Reshaping a nanobody interface on Hexamita inflata PDI3

The surface this nanobody covers on PDI3, a protein disulfide isomerase from Hexamita inflata, consists of a beta strand, nearby loops, and a helix leading into the tail of the chain. Aromatic and aliphatic side chains lie there among several glutamates. All structures and binding effects described here come from computation, and only experiments could confirm them.

Target sequence, possibly a single domain of the protein: MIALVVSFSQVLDVTNNLGQEIKKNKYILVNYCDTKNKFCNILKPKYDELAVQMESSQFVIAFIDCSLNKDSCKNNEVNNYPTLNLYISGKLVEEYNFGPKEVVDIKKWLQAWDGKEL

Starting nanobody: QVQLVETGGGLVQAGGSLRLSCAASGRDSFIFIMAWFRQAPGTEREFVALIKYSGSTYYADSVKGRFVISRDNDKNMAYLQMNSLKSEDTAIYYCGAIVKFIRTPGLSESDYDYWGQGTQVTVSS

Structure prediction before any mutation:
């Protein structure tokens, strides 16, 4: 087994500007998390790898720390962590709520939306 | 406005299989979720399976492992492959569609914007 240590992530931190980044970016995936939540911590290295794999795509891979901005997460009706929401042209189009939270599965999910406009 | 037409219902013996189809037609609506619900006499319409535009699926516990939902986004079709049928599966099967984005998985009848007329499935012993 080879352990990969990644010192920098292509994940965009939107903790303080969630609404602005959702509006600005045509395709943005937002990982809503709380750093105290163990499932968020399990997801983090996979999410960092997803961002690396999606680096050349039109998808912005972002996260928000809901412990540092509880109101933004509540205003987006996020009731549990982690929550993965895909926004296209400022509109929520799908929550990833039924599949495994593995890089290959999330990537396939995002690619189903690639090039779609609403 | 969207019109939904179900086909493929019929009479089948227990242990058998059926494939239901749902054709969606109409203008200008993006279909986020297509689903199958069913209703037996004297009961409320119950959730069976759904499929999102992305291909993500969810199944009622009672059909998990026996039923497979799929969709063809280019043709606006949804399909329900029903295997290992039981007498308890006897019902009218309805195709539903959600054309507005929603924040929930679409498990409630009231979440759906359009319904088909239904197709009868009868499973004999």
């Amino acid at each position: 087994m080879i352990a990969l240590v990644v010192s920098f992530s292509q994940v965009l931190d939107v903790t303080n500007n969630l609404g602005q980044e959702i509006k600005k970016n045509k395709y943005i995936l937002v990982n809503y998390c709380d750093t105290k939540n163990k499932f968020c911590n399990i997801l983090k290295p996979k999410y960092d790898e997803l961002a690396v794999q999606m680096e050349s795509s039109q998808f912005v891979i972002a996260f928000i720390d809901c412990s540092l901005n509880k109101d933004s997460c509540k205003n987006n009706e996020v009731n549990n962590y982690p929550t993965l929401n895909l926004y296209i042209s400022g509109k929520l189009v799908e929550e990833y709520n039924f599949g495994p939270k593995e890089v290959v599965d999330i990537k396939k999910w995002l690619q189903a939306w690639d090039g779609k406009e609403l | 406005q969207v019109q939904l037409v179900e086909t493929g219902g019929g009479l089948v013996q227990a242990g058998g299989s059926l494939r239901l189809s749902c054709a969606a037609s109409g203008r200008d609506s993006f279909i986020f979720i297509m689903a199958w619900f069913r209703q037996a006499p004297g009961t409320e319409r119950e959730f069976v399976a759904l499929i999102k535009y992305s291909g993500s699926t969810y199944y009622a516990d009672s059909v998990k492992g026996r039923f497979v939902i799929s969709r063809d986004n280019d043709k606006n079709m949804a399909y329900l492959q029903m295997n290992s049928l039981k007498s308890e599966d006897t019902a009218i099967y309805y195709c539903g569609a959600i054309v507005k984005f929603i924040r929930t998985p679409g498990l409630s009848e009231s979440d759906y914007d359009y319904w088909g007329q239904g197709t009868q499935v009868t499973v004999s012993s």

Residues are numbered sequentially along each chain, not by an antibody scheme. At the start, the binder's CDR1 sets Phe30 against the target's Trp113 and Leu118, and Phe32 against Val93. In CDR2, Lys52, Tyr53 and Ser54 span the target's strand and helix, while Leu50 and Tyr58 meet its Phe98. From CDR3, Phe101 rests on the target's Leu92, Pro105 rests on Phe98, and Arg103 forms a salt bridge with Glu77. Every edit is to the binder, and each candidate is compared with the baseline, the best design up to that point.

The first candidate has phenylalanine in place of Tyr53 and aspartate in place of Phe101, and it ranks better. In CDR2, the ring at 53 still lies against the target's Trp113 and Lys116, so those contacts do not need the hydroxyl. In CDR3, Asp101 gives up the contact with Leu92 and finds no lasting partner, but the neighboring binder residue Ile102 now settles on Leu92, Val93 and Glu94. That may make up for the missing ring, although neither edit can be credited alone. Both enter the baseline.

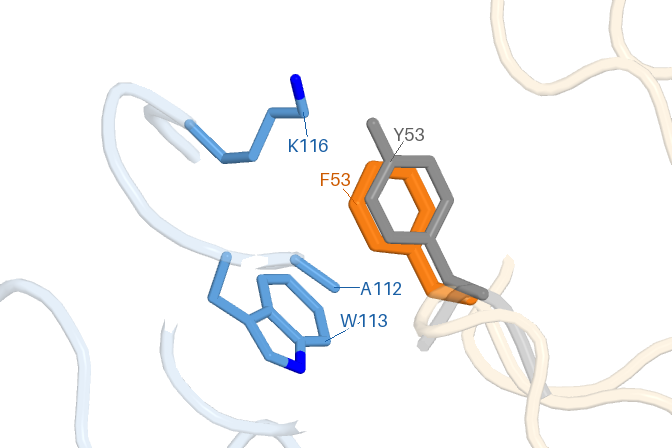
Phenylalanine in place of Tyr53 near the target's Ala112, Trp113 and Lys116, with the old side chain gray, the new one orange and target residues blue. These views use one predicted model apiece and draw its polar contacts as dashes; the discussion ignores those that don't recur across predictions.

Tyrosine in place of Leu50, together with isoleucine in place of Thr57, ranks far worse. In the baseline, Leu50 sits against the target's Phe98 and Thr57 only grazes it. The candidate has no reliable modelled pose, so its contacts are unknown. Both CDR2 edits add bulk near the same target ring, and crowding is one possible cause. The baseline stays.

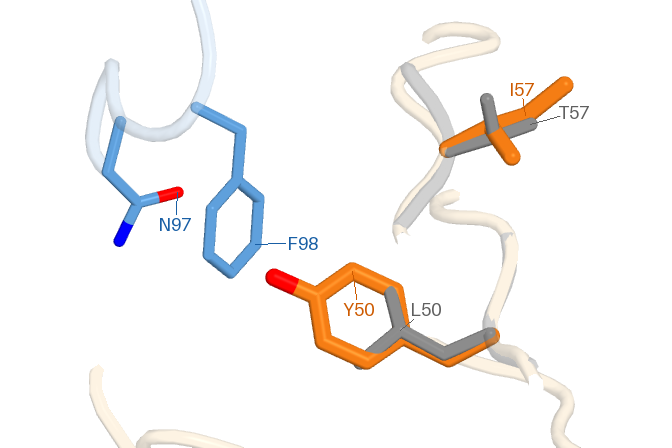
Tyrosine in place of Leu50 and isoleucine in place of Thr57, laid onto the baseline pose near the target's Asn97 and Phe98.

Putting tyrosine in place of both Lys52 and Ser56 in CDR2 is expected to enhance affinity. Tyr52 keeps the lysine's packing against the target's Glu94 and Phe98, while giving up hydrogen bonds to Asn97 and the Glu95 backbone. Ser56 only brushed Glu94, whereas Tyr56 reaches both Phe98 and Trp109. The backbones of the binder's Phe53 and Ser54 also gain hydrogen bonds to Glu94, though its Tyr58 leaves Phe98. The two rings plausibly cover this aromatic patch more fully and seat the loop around the glutamate. Both are carried forward.

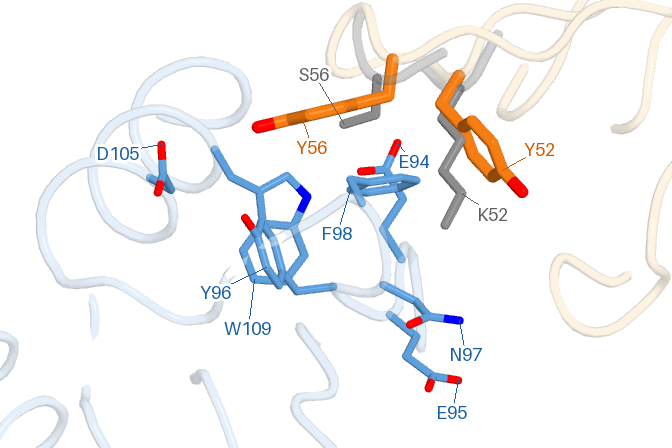
Tyrosines in place of Lys52 and Ser56, beside the target's Glu94, Glu95, Asn97, Phe98 and Trp109.

With glycine in place of Phe32 and proline in place of Phe53, the design ranks much worse, and no dependable pose emerges. In this baseline, Phe32 in CDR1 touches the target's Lys91, Val93 and Trp113. Phe53 lies on Trp113 and Lys116, and its backbone bonds to Glu94. Glycine has no side chain to pack, and proline restricts the backbone and cannot donate a hydrogen bond. Losing two rings around Trp113 is a likely cause, and neither edit is kept.

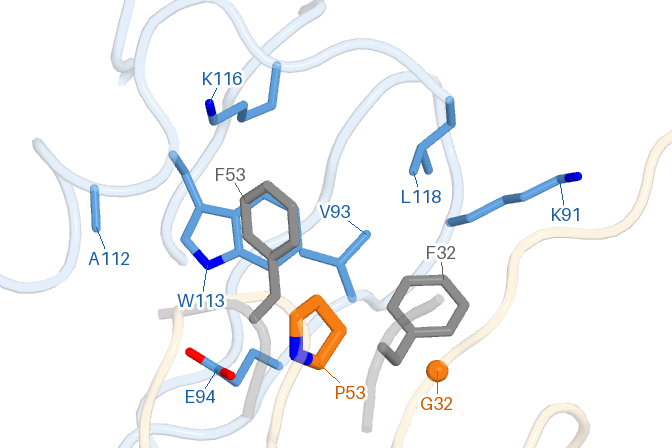
Glycine in place of Phe32 and proline in place of Phe53, near the target's Val93, Glu94, Trp113 and Lys116.

The next candidate carries arginine in place of Tyr56 and proline in place of Leu107, a pair expected to reduce affinity sharply. Arg56 looks well connected: it forms a salt bridge with the target's Glu94, bonds to the backbones of Glu95 and Phe98, and lies against Tyr96 and Trp109. Yet neither it nor the binder's Tyr52 now packs against Phe98, and the backbone bonds from Phe53 and Ser54 to Glu94 disappear. The arginine may compete with its own loop for the glutamate. Position 107 in CDR3 has no stable contact either way, though proline could alter that loop's shape. The baseline is unchanged.

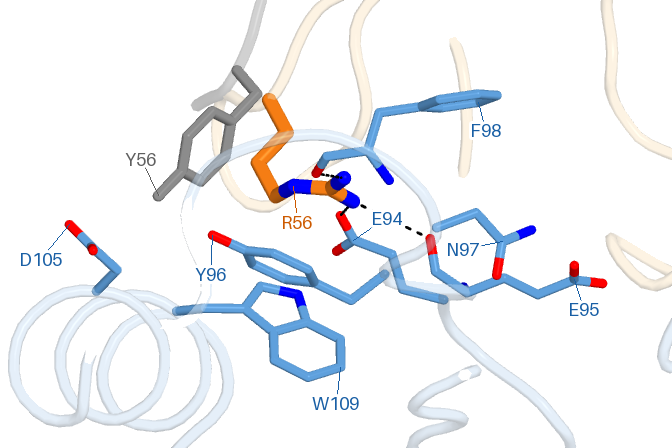
Arginine in place of Tyr56, among the target's Glu94, Glu95, Tyr96, Phe98 and Trp109.

Threonine in place of Tyr52, with no other edit, ranks far worse. The threonine makes a hydrogen bond to the target's Glu94 but loses the ring's packing on Glu94 and Phe98. The backbone bonds from the binder's Phe53 and Ser54 to Glu94 go too. This suggests that a large side chain at 52 both fills space and helps position CDR2, which a small polar one cannot do. Tyr52 remains.

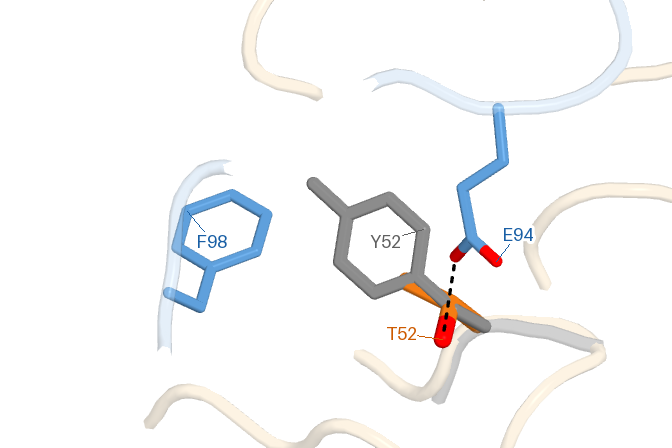
Threonine in place of Tyr52, next to the target's Glu94 and Phe98.

Leucine in place of Phe53, combined with phenylalanine in place of Tyr56, is expected to reduce affinity greatly. The original side chains cover the target's Trp113 and Lys116 from position 53, and Phe98 and Trp109 from position 56. The candidate cannot be placed on the target with confidence. Both edits look conservative, but one removes a flat ring and the other a hydroxyl, and either feature could matter. Both are dropped.

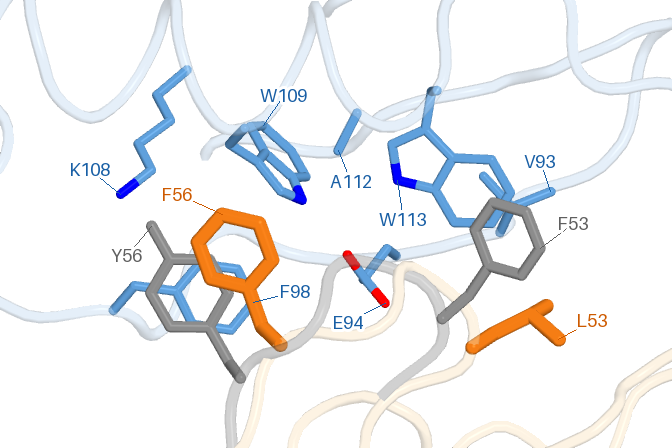
Leucine in place of Phe53 and phenylalanine in place of Tyr56, near the target's Glu94, Phe98, Trp109 and Trp113.

A candidate with isoleucine in place of Phe32 and asparagine in place of Tyr52 ranks much worse. Ile32 loses the target's Lys91, Val93 and Trp113 and only skims Glu94. Asn52 touches and hydrogen-bonds to Glu94 but does not reach Phe98. The binder shifts: its Phe30 and Phe53 leave Trp113, and Phe53 loses its backbone bond to Glu94, while Ser54 moves onto Ala112 and Trp113, and Leu50 onto Phe98. As with threonine, a polar bond from position 52 seems a poor exchange for the ring, though the edit at 32 may share the blame. The baseline holds.

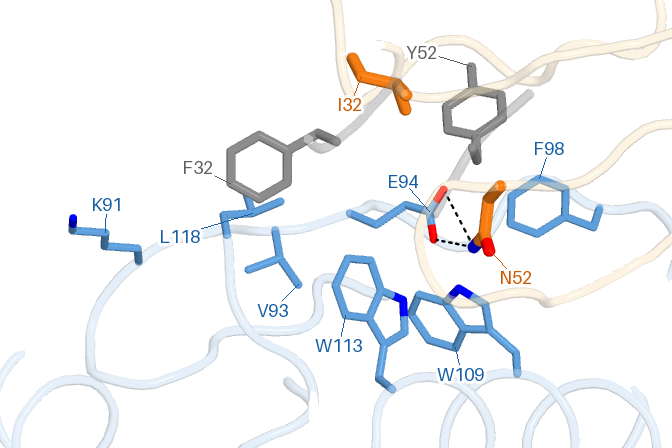
Isoleucine in place of Phe32 and asparagine in place of Tyr52, near the target's Val93, Glu94, Phe98 and Trp113.

Methionine in place of Phe30 and tryptophan in place of Tyr56 together rank far worse. In CDR1, Met30 keeps the same target partners, Trp113 and Leu118. Trp56 still meets Phe98 but loses Trp109, so the larger ring may fit poorly between them. Methionine could also pack less snugly than phenylalanine, and these contacts alone do not explain so large a drop. Neither edit is adopted.

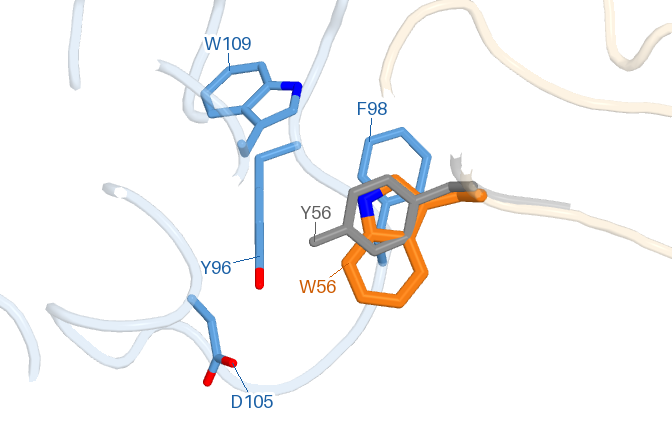
Tryptophan in place of Tyr56, near the target's Tyr96, Phe98, Asp105 and Trp109.

On its own, glutamate in place of Arg103 in CDR3 is expected to reduce affinity severely. The arginine lies against the target's Glu77 and Leu92 and forms a salt bridge with Glu77. With glutamate, no credible pose is found. Reversing the charge presumably turns attraction into repulsion on this acidic part of the target, and Arg103 stays.

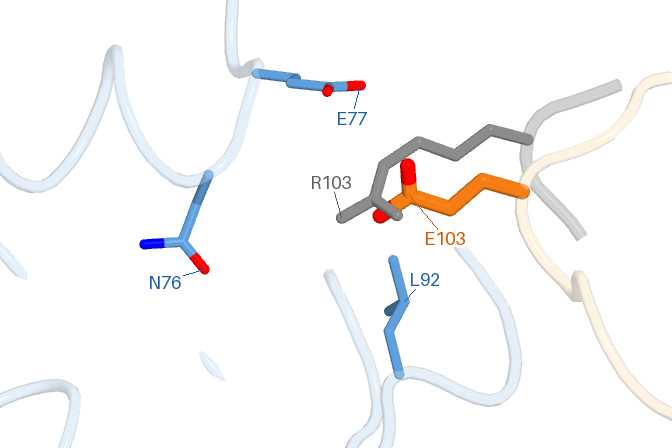
Glutamate in place of Arg103, near the target's Asn76, Glu77 and Leu92.

Valine in place of Tyr56, paired with tyrosine in place of Arg103, ranks far worse and also leaves the pose unresolved. Valine is probably too short to span the target's Phe98 and Trp109, and a neutral tyrosine cannot form the salt bridge with Glu77. The result fits the earlier edits at both positions without separating their effects. The baseline is retained.

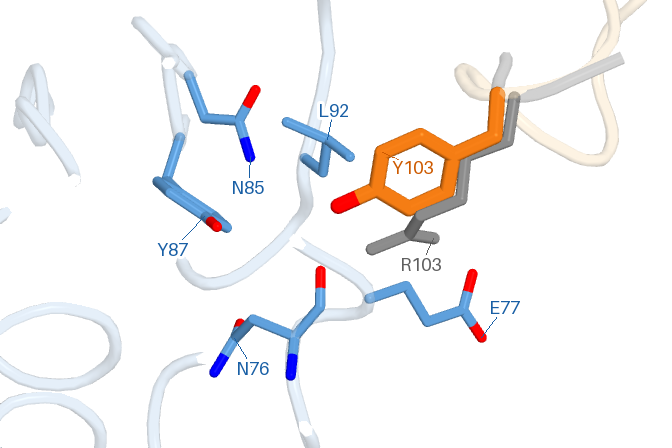
Tyrosine in place of Arg103, laid onto the baseline pose near the target's Asn76, Glu77 and Leu92.

Phenylalanine in place of Asp101, which restores the starting residue, ranks better. Where aspartate had no lasting contact, the ring lies along the target's strand over Leu92, Val93, Glu94 and Glu95, and the binder's Arg103 gains a salt bridge with Glu95. In exchange, the binder's Phe32 leaves Lys91, Ile102 leaves Leu92, and the Phe53 backbone releases Glu94. Covering the strand and removing a negative charge near its glutamates probably both help. The first candidate may therefore have improved despite its aspartate, although the surrounding residues differed then. Phe101 joins the baseline.

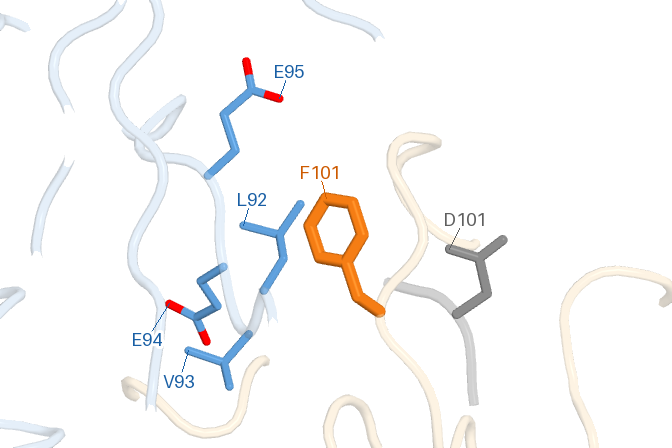
Phenylalanine in place of Asp101, beside the target's Leu92, Val93, Glu94 and Glu95.

With valine in place of Tyr52 and threonine in place of Ser54, affinity is expected to be greatly reduced, and the binder has no trustworthy pose. Tyr52 covers the target's Glu94 and Phe98, while Ser54 bonds to Glu94 through both backbone and side chain. Valine is another small replacement at 52, this time nonpolar, which points toward size or shape as the requirement. Threonine keeps a hydroxyl at 54, but its extra methyl group might crowd the loop. Neither is kept.

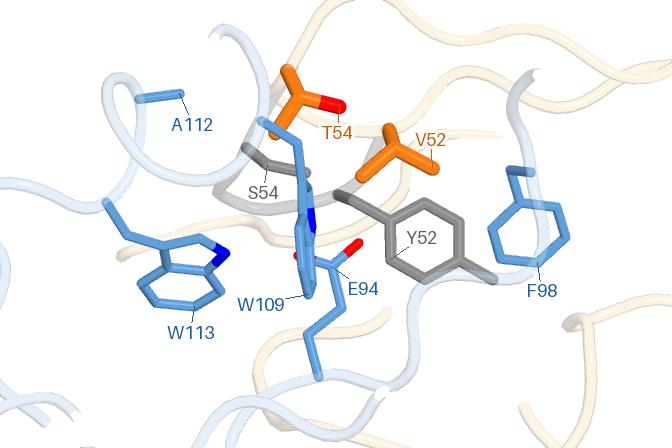
Valine in place of Tyr52 and threonine in place of Ser54, near the target's Glu94, Phe98, Trp109 and Trp113.

Alanine in place of Thr57 in CDR2, along with arginine in place of Leu107 in CDR3, is expected to enhance affinity. Neither position holds a stable contact with the target before or after, although the binder's Tyr58 returns to Phe98. A smaller neighbor might let Tyr58 settle, and added positive charge might suit the acidic surface, but the contacts leave the cause open. Both edits pass into the baseline.

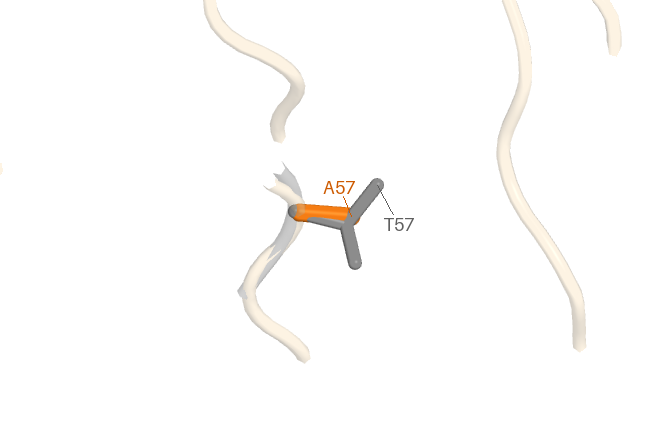
Alanine in place of Thr57, with no target residue close enough to be drawn.

Methionine in place of Phe53 and tryptophan in place of Ser54 give a candidate that ranks far worse, with no well-defined pose. The first edit removes the ring that lies on the target's Trp113 and Lys116. The second replaces a small hydroxyl bonded to Glu94 with a very bulky group that may not fit. Either could disrupt CDR2, and the baseline stands.

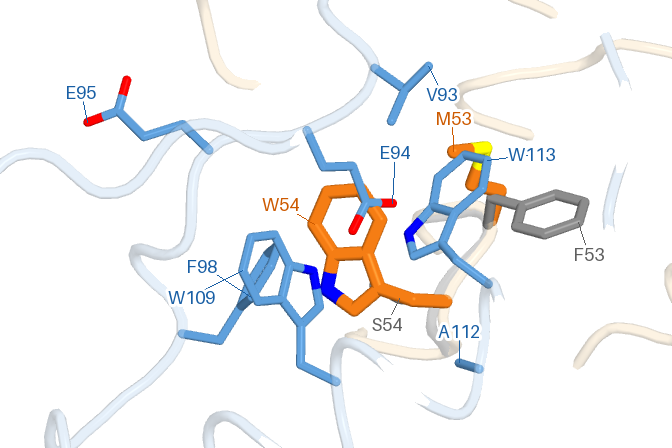
Methionine in place of Phe53 and tryptophan in place of Ser54, laid onto the baseline pose near the target's Glu94, Trp109 and Trp113.

The best design overall has tyrosine in place of Lys52 and Ser56, phenylalanine in place of Tyr53, alanine in place of Thr57 and arginine in place of Leu107, with position 101 back at phenylalanine. It ranks far better than the starting nanobody, and its interface is predicted with confidence.

Final nanobody: QVQLVETGGGLVQAGGSLRLSCAASGRDSFIFIMAWFRQAPGTEREFVALIYFSGYAYYADSVKGRFVISRDNDKNMAYLQMNSLKSEDTAIYYCGAIVKFIRTPGRSESDYDYWGQGTQVTVSS

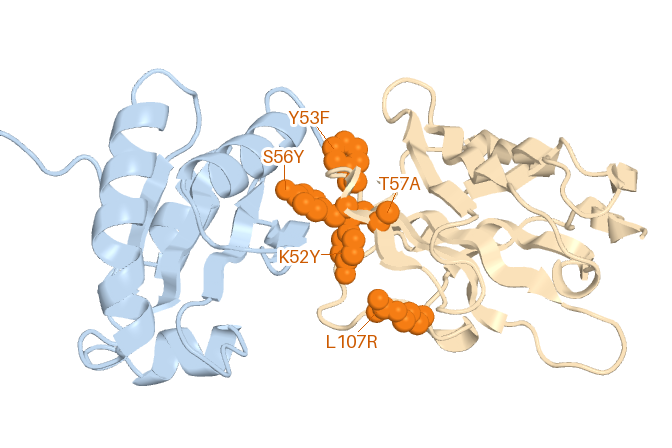
The whole final complex, with the target pale blue, the binder pale orange and side chains that differ from the start as orange spheres.

On this target, the predictions favor broad aromatic coverage supported by a few well-placed polar groups. The binder's Tyr52, Tyr56 and Tyr58 gather around the target's Phe98, with Tyr56 extending to Trp109. Its Phe30 and Phe53 cover Trp113 and the tail, while Phe32 and Phe101 lie on the strand. A small serine at 54 holds the target's Glu94, and a long, positive arginine at 103 pairs with Glu77 and Glu95. Single edits directly support Tyr52, Phe101 and Arg103. The other preferences are less certain, resting on paired edits or modelled contacts, and the reason Ala57 and Arg107 help as a pair is unclear.

The predictions argue against small side chains at binder position 52 and acidic ones at 101 or 103. More tentatively, they discourage removing the rings at 30, 32 and 53, adding bulk at 50 or 54, and replacing Tyr56, even with another aromatic. New hydrogen bonds or salt bridges to the target's Glu94 are not favored when they come at the cost of packing on Phe98 and the seating of CDR2.